# Supplementary Note: Residue Replacements in a Nanobody Directed at a Bacterial Peroxiredoxin

The target is a bacterial peroxiredoxin, or possibly one domain of it.

Target sequence: MKKTLGIYVTSDRHLEQLMLLCKAARKKDVAVKVFFTHEGTRLCTDLQLKELAGMVDVALCKVGFESLKLDESESVLDSKAYSSQSWHAEMIYDCDRYLTF

Starting nanobody, numbered sequentially along the chain as shown: QVQLVESGGGSVQAGGSLRLSCAASGNTGGVLIMGWFRQGPGKEREGVASIMVRYGLTYYTDSVKGRFTISQDNAKNTIYLQMNSLKPEDTAMYFCAGLFPEGPVAPAGEYDRYWGRGTQVTVSS

The predicted pose of the binder on its target:
């Protein structure tokens, strides 16, 4: 039975720990959804986020992104990552466990 | 362990208003997010609105933007959904959900999801 871990990333200071956790979860065949919000949306300019997006399901809070006045041209994520308020609702509905950073 | 209890549902004619409440009791400190979901007749459960309690960030599905407002009263561990300009399509069982901590929340926190039992909203034309 496949388990799904939901991760809210609310700060921009723990990307290395996030990467390590996601790699460990994937090795154990645990699906991962990562939602970047609040200060965590600043990570969208970090090249490591590209590796993460290739490994797990990621989305970024559009409201939080806009409130920090970030420019999509500075982001390493494609535009589909910004479009999913329904994605966030599915995260709340579908994951087995939840963590924050 | 947390218990969520919804209230405020009922029947109303199209164009009317209702206010839903969801009160959390138990070990409610450190809540990450609370929100409203709904399930209409023959439909899958869908997200309606949510609020990240610590930051006040709100999220709405497109079909309710401008008509529904989520708000919070942290002193009462309660969220509200003000529903204005109600349409028959809003008829559904409305459920409260929340993510509450299981243990220490720093530097990383673990959370569990809790659901209320739901409250019925019926909008007649």
């Amino acid at each position: 039975m496949k388990k799904t871990l939901g991760i809210y990333v609310t700060s921009d200071r723990h990307l290395e720990q996030l990467m390590l956790l996601c790699k460990a979860a994937r090795k154990k065949d645990v699906a991962v959804k990562v939602f970047f919000t609040h200060e965590g949306t600043r990570l969208c300019t970090d090249l490591q986020l590209k590796e993460l997006a290739g490994m797990v399901d990621v989305a970024l809070c559009k409201v939080g992104f806009e409130s920090l006045k970030l420019d999509e041209s500075e982001s390493v994520l494609d535009s589909k990552a910004y479009s999913s308020q329904s994605w966030h609702a599915e995260m709340i509905y579908d994951c087995d466990r939840y963590l924050t950073f | 362990q947390v218990q969520l209890v919804e209230s405020g549902g009922g029947s109303v004619q199209a164009g009317g208003s209702l206010r839903l409440s969801c009160a959390a009791s138990g070990n409610t400190g450190g809540v990450l997010i609370m929100g409203w979901f709904r399930q209409g007749p023959g439909k899958e459960r869908e997200g309606v609105a949510s609020i990240m309690v610590r930051y006040g960030l709100t999220y709405y599905t497109d079909s309710v933007k401008g008509r529904f407002t989520i708000s919070q009263d942290n002193a009462k561990n309660t969220i509200y959904l003000q529903m204005n300009s109600l349409k028959p399509e809003d008829t559904a069982m409305y459920f409260c959900a929340g993510l509450f901590p299981e243990g220490p929340v720093a530097p990383a926190g673990e959370y569990d999801r809790y659901w209320g039992r739901g409250t019925q909203v019926t909008v007649s034309s």

Nothing here was measured at the bench: the structures and the effects on binding are all computed predictions.

## p.Tyr55Lys

The interaction between the target and the p.Tyr55Lys variant is predicted to suffer relative to its parent, the starting nanobody. Residue 55 is in CDR2, where the parent's tyrosine rests against the target's Thr10 and His38. Lysine keeps the His38 contact but loses Thr10. Small gains by the binder's Phe37 on Tyr93 and Met52 on His38 do not make up for this. A likely reason is the loss of the aromatic ring, whose broad face a flexible, charged chain replaces poorly. The parent keeps Tyr55.

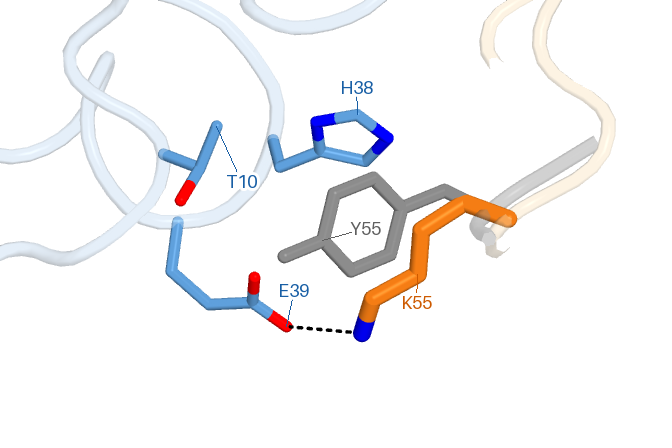
Close-up of p.Tyr55Lys, with the old side chain in gray, the new one in orange and the target's Thr10, His38 and Glu39 in blue. In every panel, a dashed line is a polar contact in that particular model; only those that persist from model to model count as bonds in the text.

## p.Ile33Phe

All told, the p.Ile33Phe variant is predicted to bind the target no differently from the parent. Residue 33 lies in CDR1, and its isoleucine only grazes the target's Tyr8, His88 and Ile92. Phenylalanine settles more firmly on His88 and Ile92, and the binder's Leu99 and Trp115 also reach Ile92. Against that, Met52 trades Thr37 for Tyr8, and Tyr59 gives up His88. The gains and losses appear to offset each other. The replacement is not carried forward.

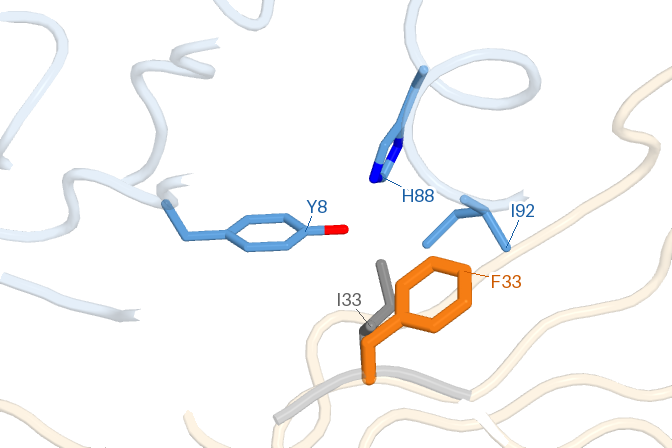
Close-up of p.Ile33Phe beside the target's Tyr8, His88 and Ile92.

## p.Gly109Glu

With p.Gly109Glu, predicted binding improves. Residue 109 is in CDR3, where the glycine's backbone makes two hydrogen bonds to the target's Thr100. Glutamate retains the one that pairs backbone with backbone and loses the other. Nearby, the binder's Pro107 now lies against the target's Gln17 and Phe101, and Ala108 meets the target's Leu99, while Glu102 gives up its salt bridge with Arg97. The new side chain gains no direct contact of its own, so the added packing by its neighbors may account for the benefit. Glu109 enters the parent.

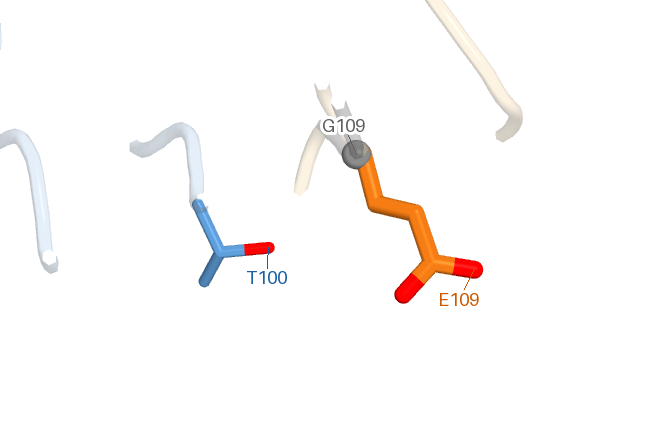
Close-up of p.Gly109Glu at the target's Thr100.

## p.Tyr111Leu

The p.Tyr111Leu variant probably binds the target better than its parent, according to the prediction. Residue 111, also in CDR3, pairs backbone to backbone with the target's Tyr98, and this hydrogen bond survives the change. The parent's tyrosine side chain rests on Thr100; leucine covers both Thr100 and Tyr98. Elsewhere, the binder's Ile33 gains Tyr8 and Tyr55 gains a hydrogen bond to Thr10, while Leu32 leaves Thr100. A compact, greasy side chain seems to suit this spot. Leu111 joins Glu109 in the parent.

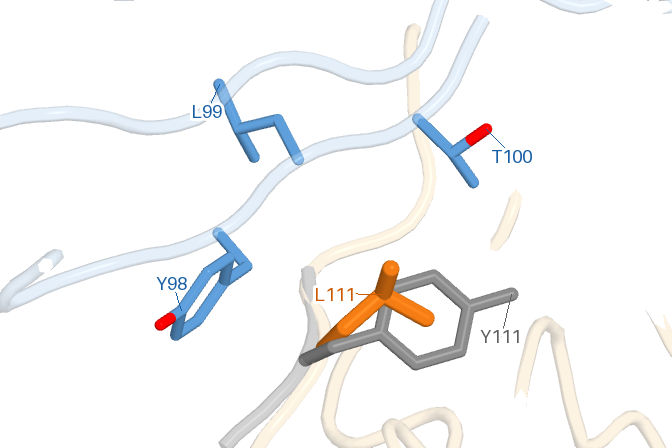
Close-up of p.Tyr111Leu with the target's Tyr98, Leu99 and Thr100.

## p.Tyr59Asp

After p.Tyr59Asp, the binder likely binds as before, so far as the prediction can tell. In the parent, Tyr59 of CDR2 forms a hydrogen bond to the target's Thr37 and lies on Cys61 and His88. The much smaller aspartate has only glancing contact with Ser84, Gln85 and His88, and the neighboring Tyr60 loses a hydrogen bond from its backbone to Gln85. The contacts alone would suggest a loss, and they do not explain why none is predicted. Tyr59 stays for now.

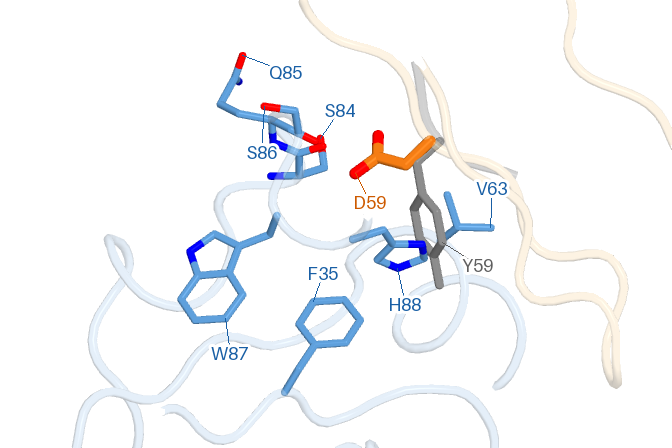
Close-up of p.Tyr59Asp among the target's Phe35, Val63, Ser84, Gln85, Ser86, Trp87 and His88.

## p.Leu111Arg

The interaction between the target and the p.Leu111Arg variant is predicted to suffer badly. Leu111 sits in CDR3 with its side chain on the target's Tyr98 and Thr100 and its backbone paired to Tyr98. With arginine there, the modelling no longer settles on a dependable placement of the nanobody, so there are no new contacts to compare. A plausible reason is that a long, positively charged side chain is a poor substitute for a greasy one at this position. The parent is unchanged.

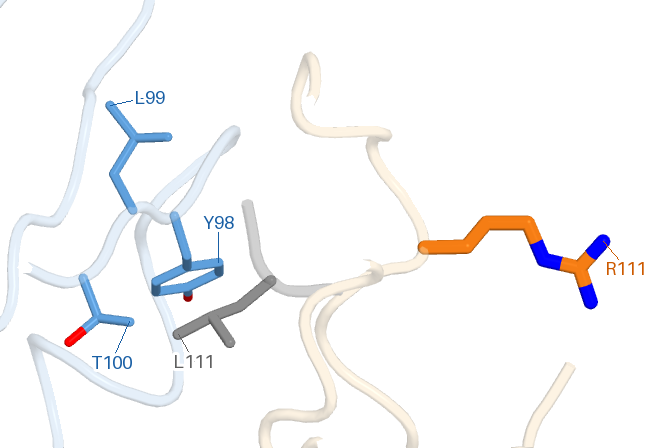
Close-up of p.Leu111Arg laid onto the parent's pose, with the target's Tyr98, Leu99 and Thr100.

## p.Ala108Asn/p.Leu111Met/p.Arg113Met

All told, the p.Ala108Asn/p.Leu111Met/p.Arg113Met variant is predicted to bind the target far more weakly. All three residues are in CDR3. In the parent, Ala108 rests on the target's Phe101, Leu111 covers Tyr98 and Thr100, and the Arg113 side chain forms hydrogen bonds to the backbone of Ile92, Tyr93 and Cys95 and to Tyr98. The variant has no reliable predicted pose. Methionine cannot replace the hydrogen bonds of arginine, which may contribute, but the three changes are not separated here. None is kept.

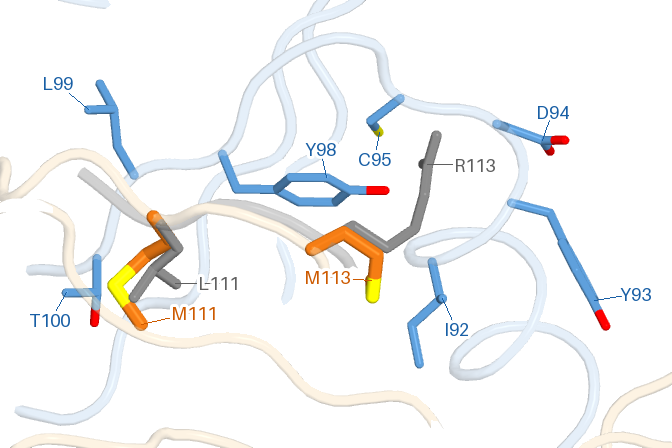
Close-up of p.Leu111Met and p.Arg113Met, with the target's Ile92, Tyr93, Asp94, Cys95, Tyr98, Leu99 and Thr100.

## p.Leu111Met

With p.Leu111Met alone, predicted binding holds steady. Methionine repeats what leucine does at this CDR3 position: it lies on the target's Tyr98 and Thr100, and the backbone pairing with Tyr98 persists. The two side chains are similar in size and both are nonpolar, which probably explains the match. Met111 by itself is therefore an unlikely cause of the triple variant's collapse, leaving Asn108, Met113 or some combination under suspicion. Leu111 remains in the parent.

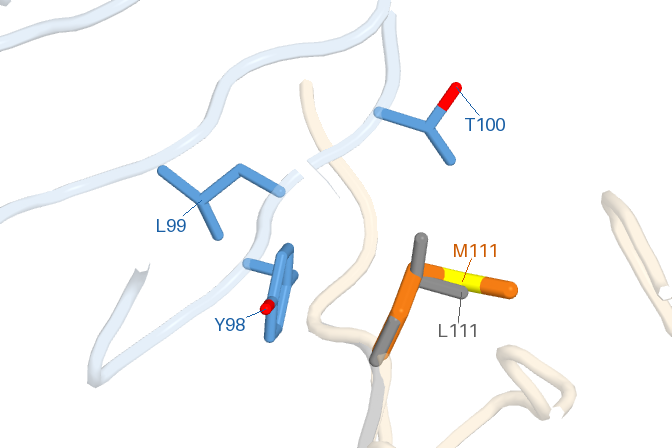
Close-up of p.Leu111Met with the target's Tyr98, Leu99 and Thr100.

## p.Tyr55Phe

The p.Tyr55Phe variant binds the target about equally well, probably, by the same computed comparison. This CDR2 replacement removes only the hydroxyl group of the tyrosine. The hydrogen bond to the target's Thr10 goes with it, yet the ring still rests on Thr10 and His38. It appears that the aromatic surface matters more here than the hydrogen bond, which agrees with the weaker prediction for Lys55. The parent retains Tyr55.

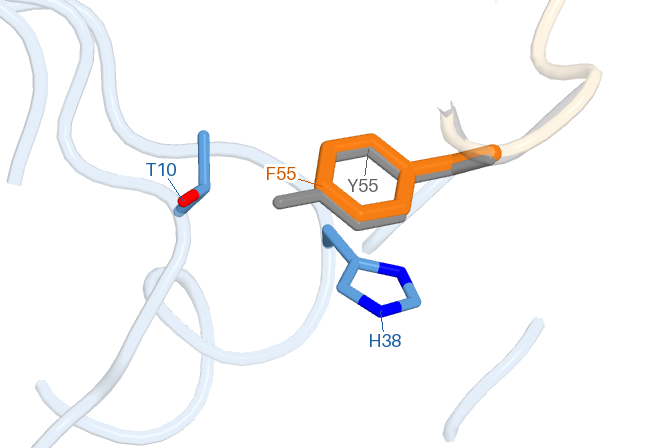
Close-up of p.Tyr55Phe beside the target's Thr10 and His38.

## p.Leu57Tyr

After p.Leu57Tyr, the binder likely binds tighter, again as a prediction. Leu57 in CDR2 touches only the target's His38. Tyrosine keeps that contact, adds a hydrogen bond to His38, and spreads over Cys61, Val63 and Gly64. The cost is two hydrogen bonds nearby: Tyr59 to Thr37, and the backbone of Tyr60 to Gln85. The larger aromatic side chain, with a polar hydroxyl, probably gains more than its neighbors lose. Tyr57 is carried forward with Glu109 and Leu111.

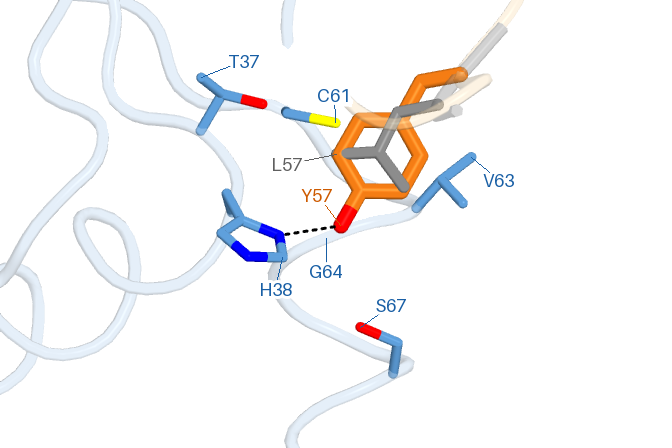
Close-up of p.Leu57Tyr among the target's Thr37, His38, Cys61, Val63, Gly64 and Ser67.

## p.Ile33Gly/p.Tyr55Arg/p.Leu111Tyr

The interaction between the target and the p.Ile33Gly/p.Tyr55Arg/p.Leu111Tyr variant is predicted to suffer greatly. In CDR1, glycine loses the isoleucine's packing on the target's Ile92. In CDR2, Arg55 forms a salt bridge with the target's Glu39 but abandons Thr10. In CDR3, Tyr111 keeps its backbone pairing but no longer lies on Tyr98. The binder's Tyr57 also loses its hydrogen bond to His38. Lost nonpolar and aromatic packing may outweigh the new salt bridge, though no single replacement can be blamed. The parent stands.

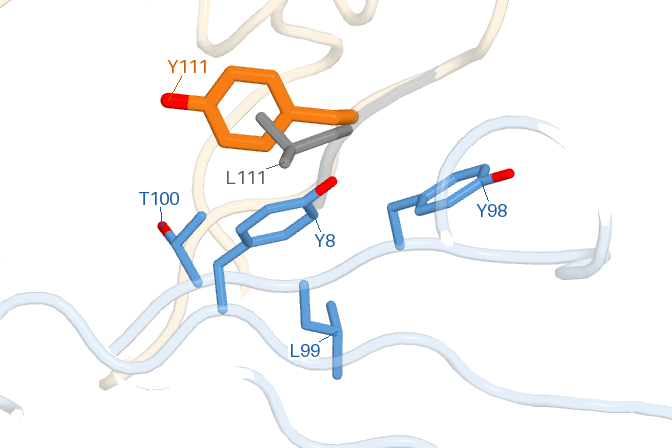
Close-up of p.Leu111Tyr with the target's Tyr8, Tyr98, Leu99 and Thr100.

## p.Tyr59Asp, with Tyr57 in the parent

All told, the p.Tyr59Asp variant is predicted to bind the target no differently, now that the parent carries Tyr57. Tyr59 here lies on the target's Phe35, Cys61 and His88. Aspartate keeps only His88, but its side chain forms a hydrogen bond to the backbone of Gln85, and the binder's Ser50 also reaches His88. This polar contact may compensate for the lost aromatic packing. Tyr59 is again retained.

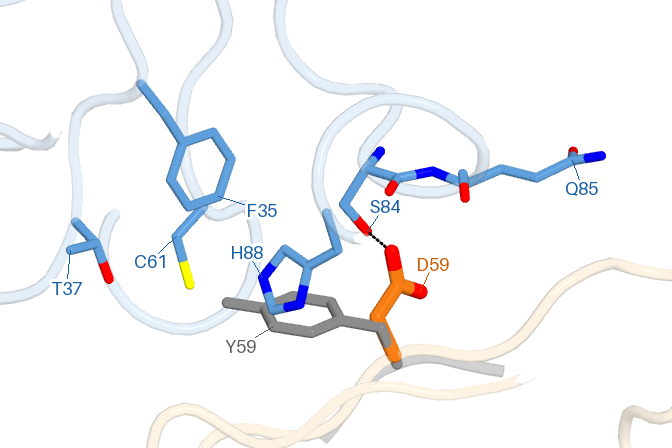
Close-up of p.Tyr59Asp with the target's Phe35, Thr37, Cys61, Ser84, Gln85 and His88.

## p.Ser50Thr/p.Tyr57Arg/p.Arg113His

With p.Ser50Thr/p.Tyr57Arg/p.Arg113His, predicted binding weakens severely. Thr50, in CDR2, preserves the serine's hydrogen bond to the target's Gln85. Arg57 loses all contact with His38 and Gly64, keeping Cys61 and Val63. In CDR3, His113 still bonds to the backbone of Ile92 and to Tyr98, but not to the backbone of Tyr93 or Cys95. The shorter histidine and the nonaromatic Arg57 both give up contacts, so either may contribute; their shares cannot be divided. None of the three is adopted.

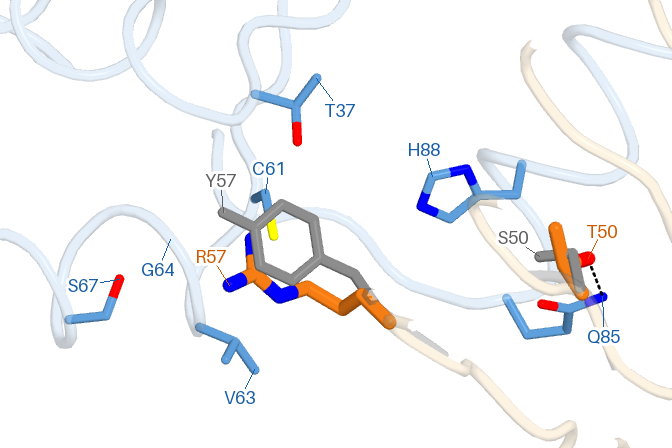
Close-up of p.Ser50Thr and p.Tyr57Arg, with the target's Thr37, Cys61, Val63, Gly64, Ser67, Gln85 and His88.

## p.Met52Leu/p.Leu99Val/p.Leu111Tyr

The p.Met52Leu/p.Leu99Val/p.Leu111Tyr variant binds the target much worse, probably, in the computed ranking. Leu52, in CDR2, gains contact with the target's Tyr8 and Thr37. In CDR3, the smaller Val99 keeps Tyr98 but loses Tyr8, and Tyr111 holds the same contacts as leucine. The binder's Arg113 drops its hydrogen bond to Tyr98. The shorter side chain at 99 may be part of the problem, but the contacts do not fully explain so large a loss. The parent is unchanged.

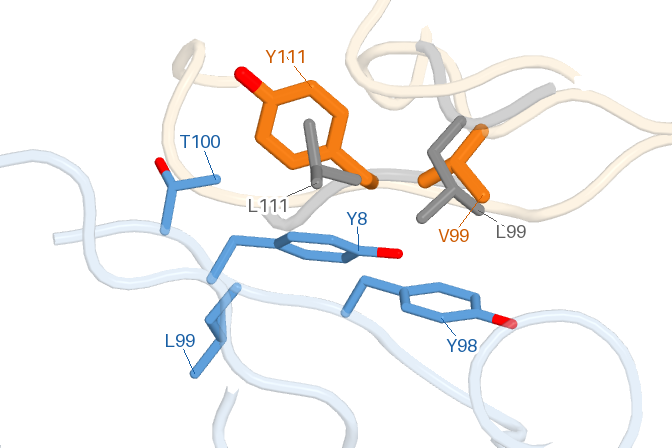
Close-up of p.Leu99Val and p.Leu111Tyr with the target's Tyr8, Tyr98, Leu99 and Thr100.

## p.Tyr59Asp/p.Ala97Val/p.Pro104Val

After p.Tyr59Asp/p.Ala97Val/p.Pro104Val, the binder likely binds tighter, as predicted. Asp59, in CDR2, exchanges the tyrosine's contacts with Phe35, Cys61 and His88 for Gln85. In CDR3, Val97 rests on the target's Ile92, which alanine only brushes; residue 104 has no steady target contact before or after. The binder's Tyr57 gains a hydrogen bond to Ser67, while Ile33 and Arg113 lose their packing on Ile92. The larger nonpolar side chain at 97 may help, but the gain belongs to the trio as tested. All three replacements enter the parent.

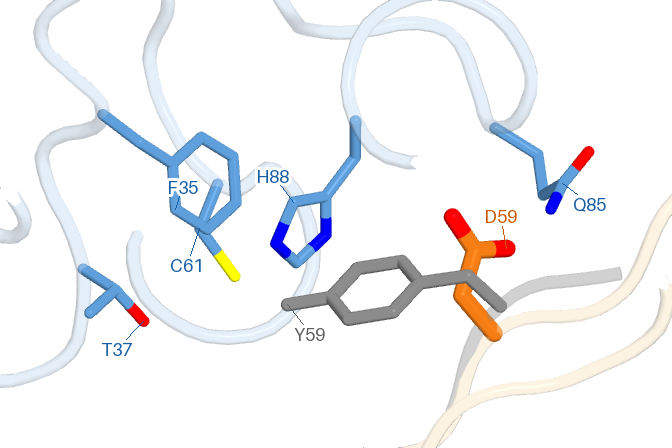
Close-up of p.Tyr59Asp with the target's Phe35, Thr37, Cys61, Gln85 and His88.

## p.Leu99Lys

The interaction between the target and the p.Leu99Lys variant is predicted to suffer heavily. Leu99 of CDR3 lies on the target's Tyr8 and Tyr98. Lysine keeps both, adds Ile92, and forms a hydrogen bond to Tyr8, so the contacts at the position itself actually increase. Elsewhere, Tyr55 loses its hydrogen bond to Thr10, and Ala108 leaves the target's Leu99. Placing a positive charge in largely nonpolar, aromatic surroundings may cost more than the new contacts return. Leu99 stays.

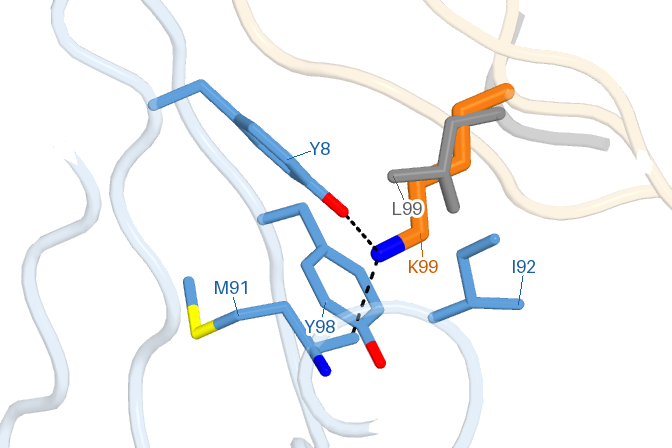
Close-up of p.Leu99Lys with the target's Tyr8, Met91, Ile92 and Tyr98.

## p.Ser50Ala/p.Tyr55Asn/p.Glu109Lys

All told, the p.Ser50Ala/p.Tyr55Asn/p.Glu109Lys variant is predicted to bind the target more weakly. In CDR2, residue 50 makes only marginal contact either way, while Asn55 keeps His38, with a hydrogen bond, but loses Thr10. In CDR3, Lys109 retains its backbone pairing with Thr100 but not the side-chain packing there. The binder's Tyr57 also comes away from His38. Loss of the Tyr55 ring is a plausible contributor, although the three effects are not separated. The parent stands.

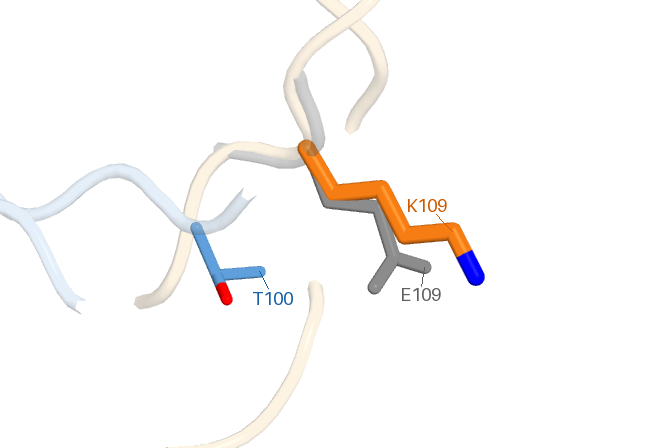
Close-up of p.Glu109Lys at the target's Thr100.

## The final design

The best design overall is the last parent, p.Leu57Tyr/p.Tyr59Asp/p.Ala97Val/p.Pro104Val/p.Gly109Glu/p.Tyr111Leu. It is predicted to bind far more strongly than the starting nanobody, with a confidently modelled interface.

Final sequence: QVQLVESGGGSVQAGGSLRLSCAASGNTGGVLIMGWFRQGPGKEREGVASIMVRYGYTDYTDSVKGRFTISQDNAKNTIYLQMNSLKPEDTAMYFCVGLFPEGVVAPAEELDRYWGRGTQVTVSS

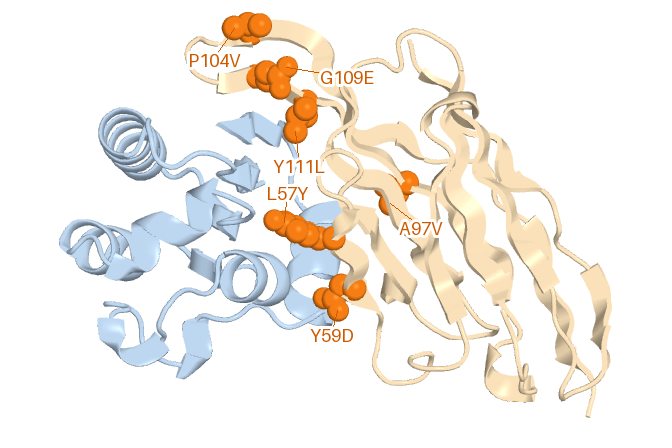
The whole final complex, with the target in pale blue, the binder in pale orange and the side chains that differ from the start as orange spheres.

## What this target wants from a binder

The predictions favor a CDR3 that pairs along the target's Tyr98–Thr100 strand. Position 111 wants a compact nonpolar side chain: leucine and methionine score alike, tyrosine is weaker in the one direct comparison, and arginine is very poor. Position 99 favors leucine; lysine is strongly disfavored, and valine is doubtful, having been tried only in company. Arg113 is best left alone, since its side chain makes several hydrogen bonds and both variants that replace it fare badly, though always with other changes. Glutamate is preferred to glycine at 109; lysine there remains an unresolved risk.

In CDR2, position 55 needs an aromatic ring resting on Thr10 and His38, with or without a hydroxyl. Tyrosine at 57 is favored over leucine because it reaches His38 and the surface around Val63 and Gly64. Position 59 is tolerant: aspartate alone changes little, and it also sits in the improved trio with Val97 and Val104, whose separate contributions are unknown.

What to avoid, above all, is positive charge in place of the nonpolar or aromatic side chains at 55, 99 and 111. Extra contacts are no guarantee either, as Lys99 shows: the side chain must also suit its surroundings.